# Substitutions in a minibinder directed at XerC

The chosen site on the site-specific tyrosine recombinase XerC posed a mixed chemical problem. Its largely helical surface set leucines and valines among threonines, serine and several lysines and arginines, so a binder had to cover nonpolar groups while accommodating nearby charge. The starting design was an 82-residue helical minibinder. All structures and binding changes described here are computational predictions, not experimental observations.

Target sequence: MKPTDLSLHVTNFLTRYLAGQRNLSPNTIKAYRDVFTLVLRFGRDGRGIAVERLSLAYIDVAFVEAFLDHLAQERKCSIRTLNQRLAVLHAFFRYVQSEVPERMLQCQKIMRCRCGATSRCRWPTCPRTS

Starting binder: MTPEEARYKEAKSSVGAFVRLQKELDALGDDKSDEDRQLLGEFMLAPLRAALSELSPETAERLLRAHPDGREVAEFVRRVEQ

Each mutant was made from, and compared with, the working design, meaning the best sequence up to that point. Residues belong to the binder unless labelled as the target's.

(1) K32Q replaced a loop lysine paired with target D34, and A50D a helix 2 alanine resting on target P3. Predicted binding strength was higher than for the starting design, and both were carried forward. Q32 lay against target R33 and hydrogen-bonded to target T37, while D50 and D31 formed salt bridges with target K2 and K30, respectively. The more negative binder probably suited this basic surface.

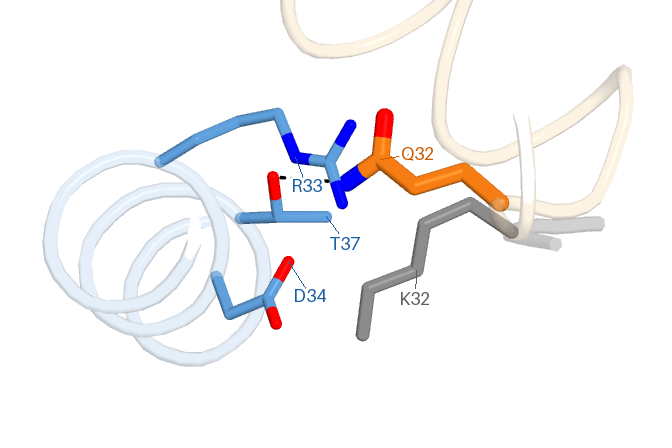
K32Q near target R33, D34 and T37, with the old side chain gray, the new one orange and target residues blue. Throughout, dashed lines are the polar contacts of just the one model drawn; the text counts only contacts that most of the models share.

(2) L25F and L40F enlarged two leucines touching target R33, while E35Q neutralized a partner of target R44. The model suggested that the mutant would bind about as well as before, so the working design stayed. F25 additionally reached target I29 and K30, and F40 reached target L14, but Q35 made no lasting contact. Extra packing may have offset the lost salt bridge.

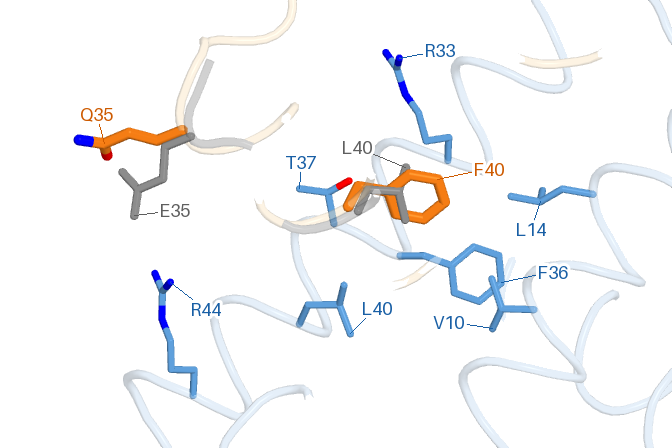
L40F and E35Q near target L14, R33 and R44.

(3) D31M and E54K removed loop carboxylates paired with target K30 and R33, and with target K2, respectively. L39P replaced a helix 2 leucine touching target L40, R41 and V51. Carrying these, the binder was predicted to bind far worse. M31 and K54 disengaged, and P39 retained only target L40. Lost charge pairing and proline's tendency to distort helices were both plausible causes.

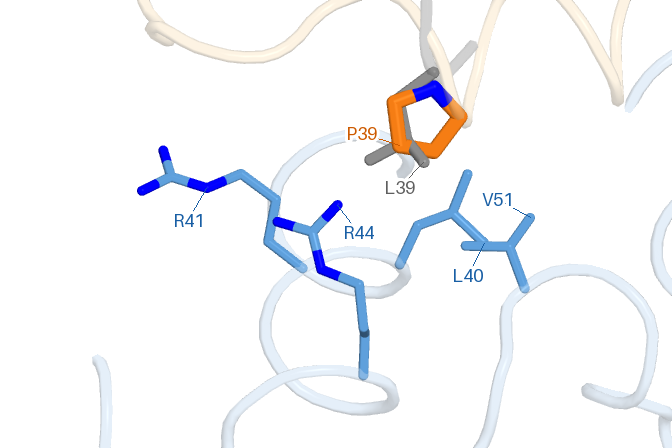
L39P beside target L40, R41, R44 and V51.

(4) E24N changed a helix 1 residue without a stable contact, and D50K reversed the charge that paired with target K2. The mutant was computed to be probably looser than the working design. N24 touched target P26, and K50 kept only target P3. A lysine near target K2 may have turned attraction into repulsion.

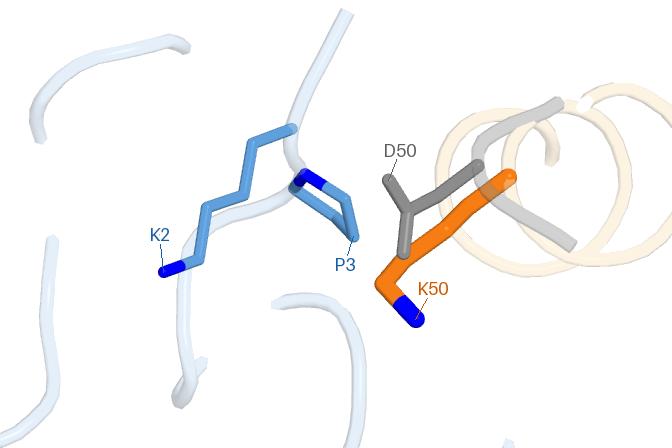
D50K beside target K2 and P3.

(5) F43Q replaced a helix 2 ring nestled among target L6, S7, V10, L40 and V51. R49N altered a residue grazing target M1, and E54D shortened a partner of target K2. In this model, the binder appeared much worse at binding. Q43 hydrogen-bonded to target S7 and T11 but left target L6 and V10, while N49 and D54 were unengaged. Polar bonds probably compensated poorly for lost nonpolar burial.

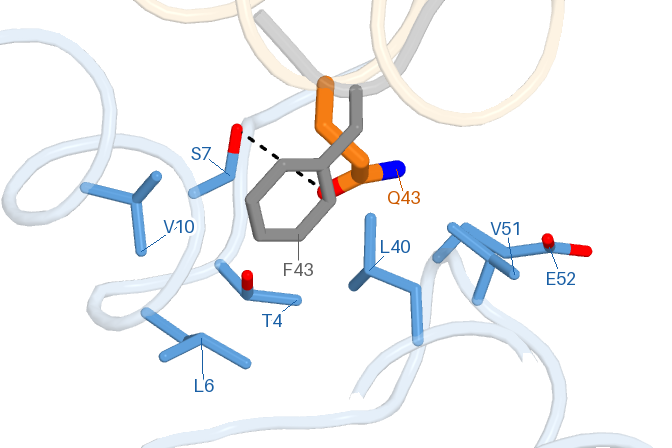
F43Q among target L6, S7, V10, L40 and V51.

(6) L28I altered a contact with target P26, I29 and K30, and D36H removed a salt bridge to target R41. F43I changed the ring in the nonpolar patch, and P47Q a proline against target P3 and L8. Predicted binding strength fell far below that of the working design. I28 exchanged target I29 for N27, H36 hydrogen-bonded to target R41, and Q47 touched target L8 and T11. I43 reached only target S7 and L40, suggesting an underfilled patch.

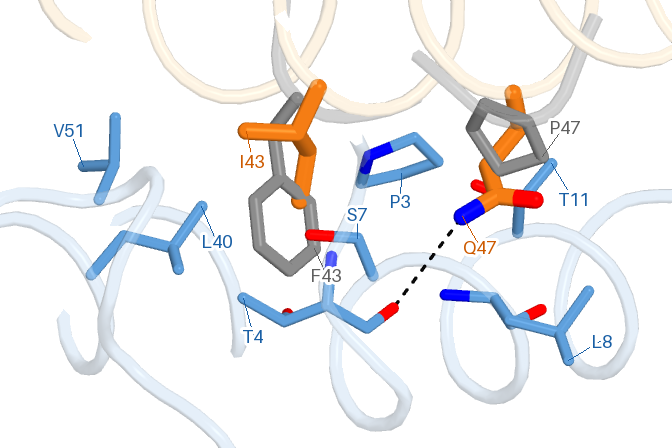
F43I and P47Q near target P3, S7, L8, T11 and L40.

(7) L28I and E54D recurred, now with P47G. The old residues touched target P26, I29 and K30 (L28), K2 (E54), and P3 and L8 (P47). This mutant was expected to bind far better and became the working design. I28 met target P26 and N27, D54 disengaged, and G47 only brushed the surface. Helix 1 gained contacts, A17 with target T15 and R16, and F18 with target T11. Removing proline may have let the helices settle differently, although no substitution was tested alone.

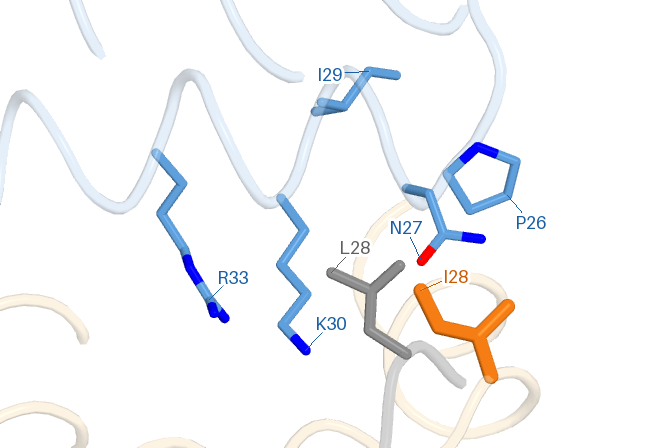
L28I near target P26, N27, I29 and K30.

(8) Q32W replaced a hydrogen-bond partner of target R33, A46T an alanine against target M1 and P3, and L48E a leucine skimming target T11. Carrying them, the binder was predicted to bind far worse. The model could not place it reliably, so no new contacts could explain the result.

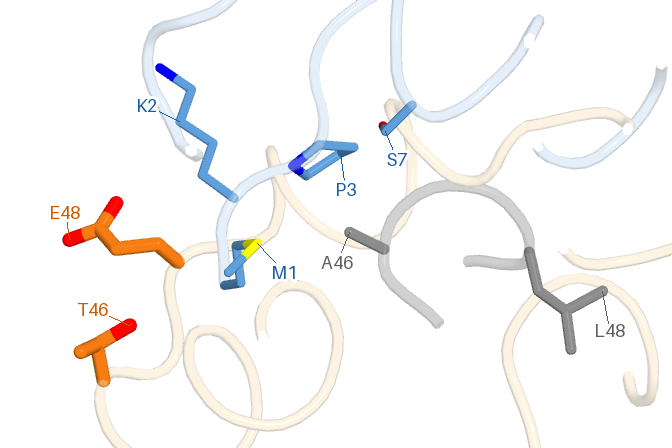
A46T and L48E near target M1, K2, P3 and S7, with the mutant overlaid on the earlier design's pose.

(9) D31E lengthened the loop residue paired with target K30, and Q32Y replaced the glutamine bonded to target R33. The prediction was for probably looser binding. Y32 lay against target R33 and hydrogen-bonded to target T37, but E31 lost the salt bridge, and helix 1 shed contacts with target R16, P26 and I29. The loop may have depended on side-chain length as well as charge.

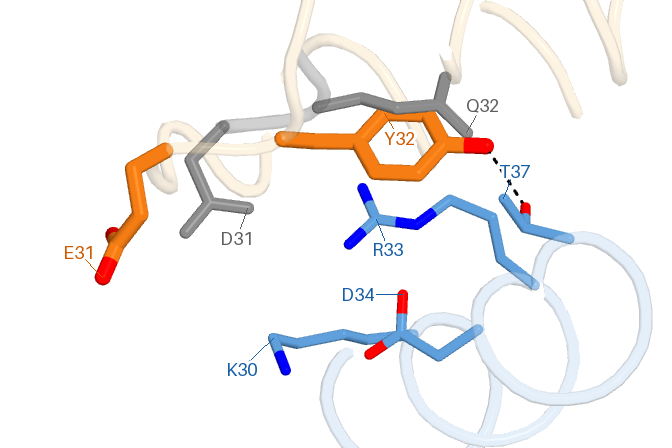
Q32Y and D31E near target K30, R33, D34 and T37.

(10) E24M replaced a glutamate touching target P26, while K12W, Q22H and E61A changed residues that made no regular contact with the target. In this model, the binder appeared better at binding, and all four were kept. It shifted position, with M24 meeting target L14 and I29, F18 gaining target S7 and L8, and contacts with target R16 disappearing. Methionine plausibly suited its nonpolar neighbours, but the other three, still out of contact, could have acted indirectly.

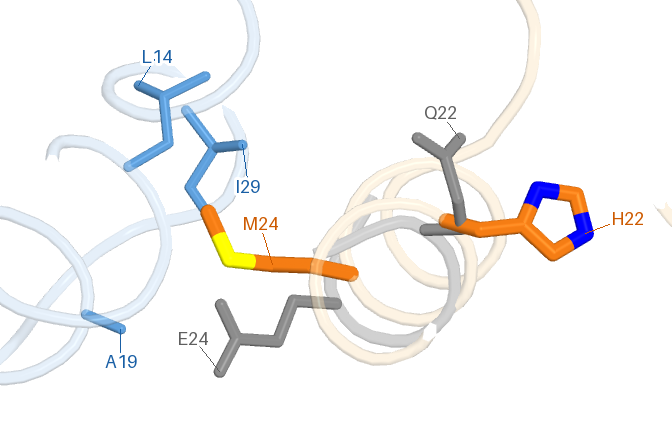
E24M and Q22H with target L14, A19 and I29, the old binder overlaid on the new pose.

(11) R20N shortened a contact with target T15, D36S removed the carboxylate paired with target R41, and A46V enlarged a residue against target E52. Computed binding strength was far lower. N20 kept target T15 and V46 added target T4, but S36 scarcely reached target T37 or R41, and D31 lost target K30. The two missing salt bridges probably contributed.

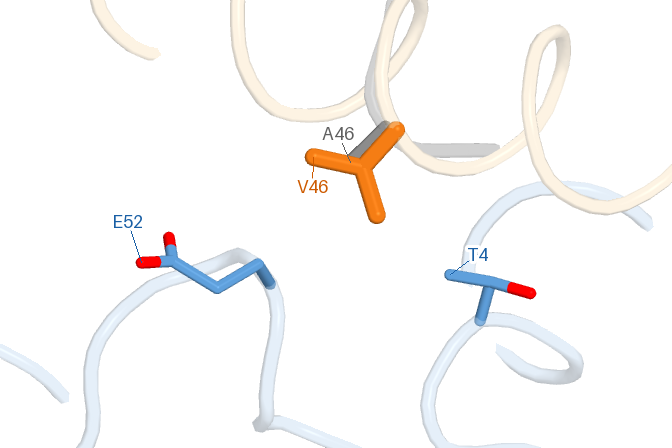
A46V beside target T4 and E52.

(12) L21K replaced a helix 1 leucine covering target T11, L14 and T15. Q32N shortened a contact with target R33 and T37, and D54E lengthened a residue by then paired with target K2. The mutant was expected to bind far worse. E54 kept its salt bridge and N32 bonded to target R33. K21 hydrogen-bonded to target T11 and N12 but left target L14, and F18 lost its packing. Charge probably suited this partly nonpolar spot poorly.

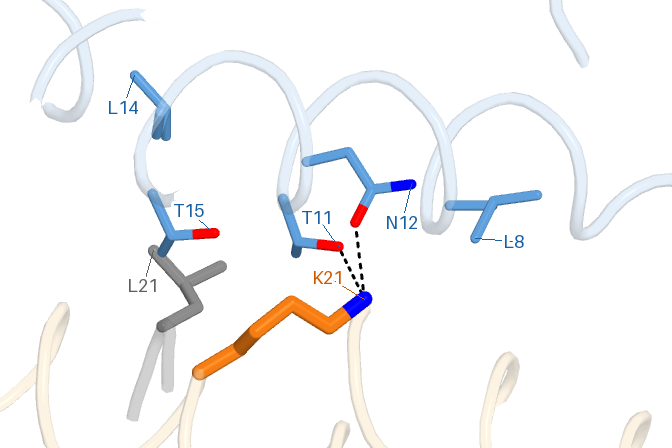
L21K near target T11, N12, L14 and T15.

(13) F18W and F43Y enlarged the rings against target S7, L8 and T11 and in the nonpolar patch, respectively. I28S changed a contact with target P26, I29 and K30, and Q32D one with target R33 and T37. Carrying all four, the binder was predicted to bind far worse. No dependable arrangement of the complex emerged, leaving the cause unresolved.

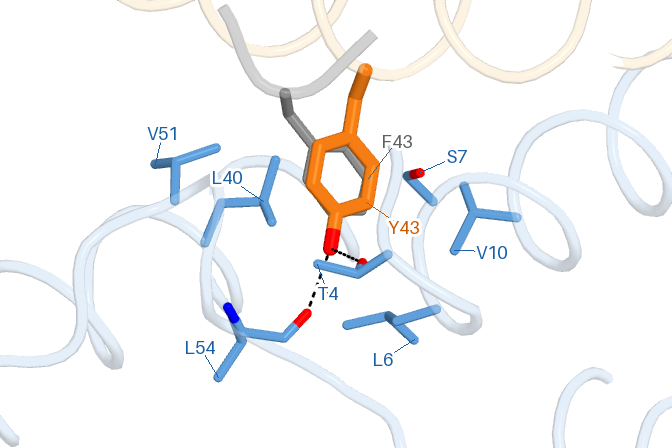
F43Y among target L6, S7, V10, L40 and V51.

(14) F43L replaced the ring in the nonpolar patch, and D50Q an aspartate hydrogen-bonded to target K2 and the backbone of target T4. The model pointed to probably looser binding. The binder moved, L43 kept most of the patch but lost target L6, and Q50 touched target P3 and L8 without those hydrogen bonds. Leucine may have been an incomplete substitute for the ring, though its effect was not isolated.

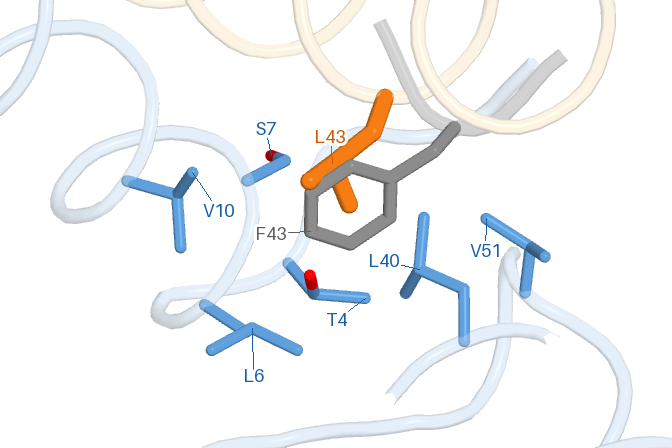
F43L among target L6, S7, V10, L40 and V51.

(15) R20S altered a contact with target T15, M24F one with target L14 and I29, F43H the ring in the nonpolar patch, and D54A a partner of target K2. In this model, the binder appeared far worse at binding. S20 and A54 largely disengaged, F24 traded target L14 for T15 and A19, and F18 lost its packing. H43 bonded to the backbone of target V51 but left target V10, and was perhaps too polar for the patch.

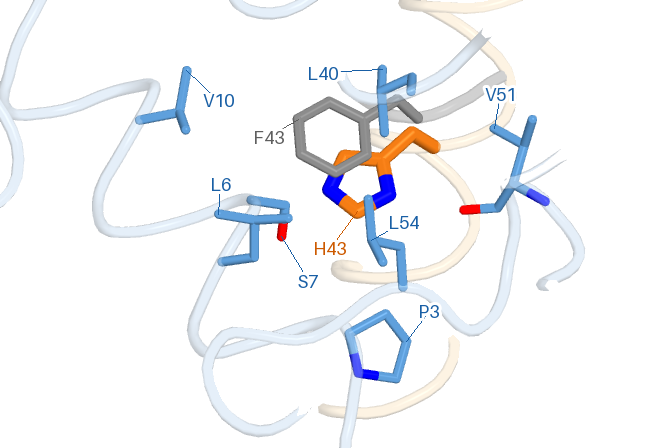
F43H among target L6, S7, V10, L40 and V51.

(16) F18N removed the ring against target S7, L8 and T11. G47L added bulk where glycine skirted target T4 and S7, and D50E lengthened a contact with target K2, P3 and T4. Predicted binding strength was far lower. N18 made only glancing contacts, L47 met target T4 and L8, and E50 bonded to target T4. R7 also approached the like-charged target K2. Lost aromatic packing or crowding at position 47 may have unseated helix 1.

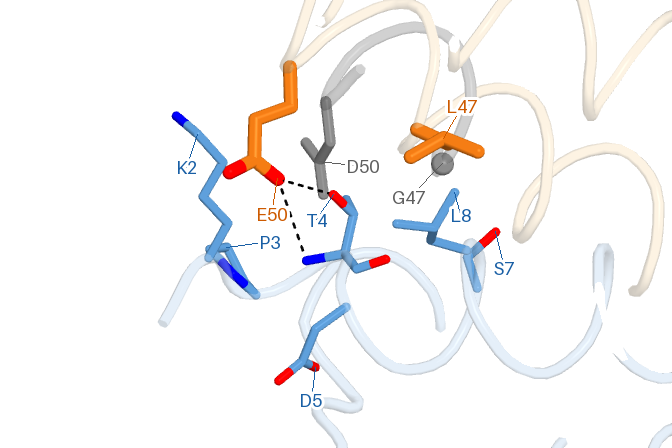
D50E and G47L near target K2, P3, T4, S7 and L8.

(17) R20Y replaced the arginine against target T15, and A46N the alanine against target E52. The mutant was expected to bind far worse. Both contacts persisted, and Y20 added target A19, while F18 lost target S7 and I28 lost target I29. These modest changes did not readily explain so large a drop.

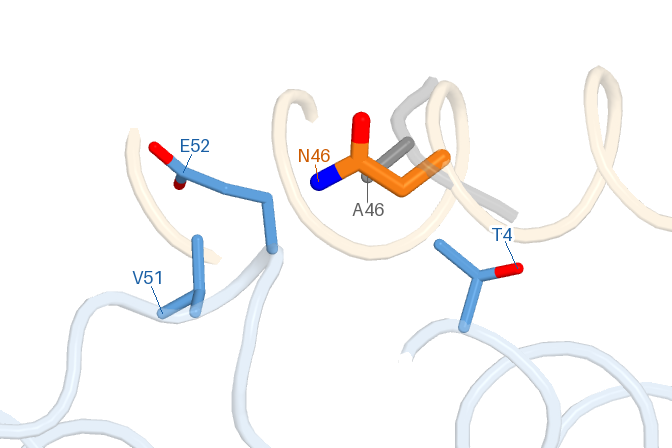
A46N near target T4, V51 and E52.

Mutant 10 was the best design overall and was predicted, with a confidently modelled interface, to bind far better than the starting design. It carried K12W, Q22H, E24M, L28I, K32Q, P47G, A50D, E54D and E61A.

Final binder: MTPEEARYKEAWSSVGAFVRLHKMLDAIGDDQSDEDRQLLGEFMLAGLRDALSDLSPETAARLLRAHPDGREVAEFVRRVEQ

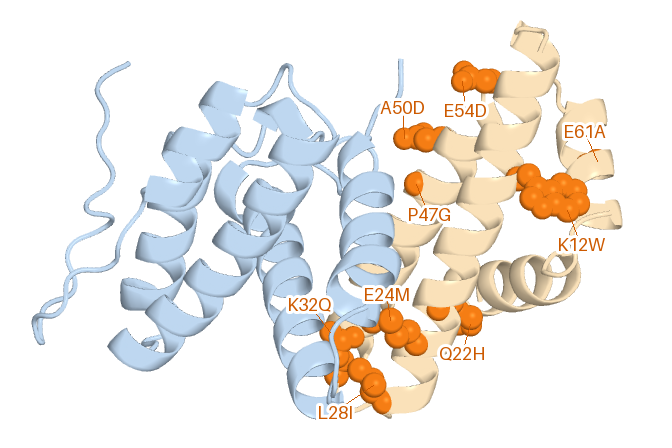
The final complex, with the target pale blue, the binder pale orange and side chains differing from the start as orange spheres.

Because substitutions always came in groups, preferences at single positions remained inferences. The predictions favored a nonpolar centre, with F43 against target L6, V10, L40 and V51, and L39 alongside. On helix 1, they favored F18 against target S7, L8 and T11, and aliphatic L21, M24 and I28 along target L14, T15, P26 and I29. Around this centre, they favored carboxylates facing basic groups: D31 at target K30 and R33, D36 at target R41, and D50 and D54 near target K2. E35, paired with target R44, seemed more negotiable. Glutamine suited position 32, and small residues suited positions 46 and 47. The predictions argued against replacing F43 or R20, placing polar residues at 18 or 21, introducing proline at 39, and putting positive charge near target K2.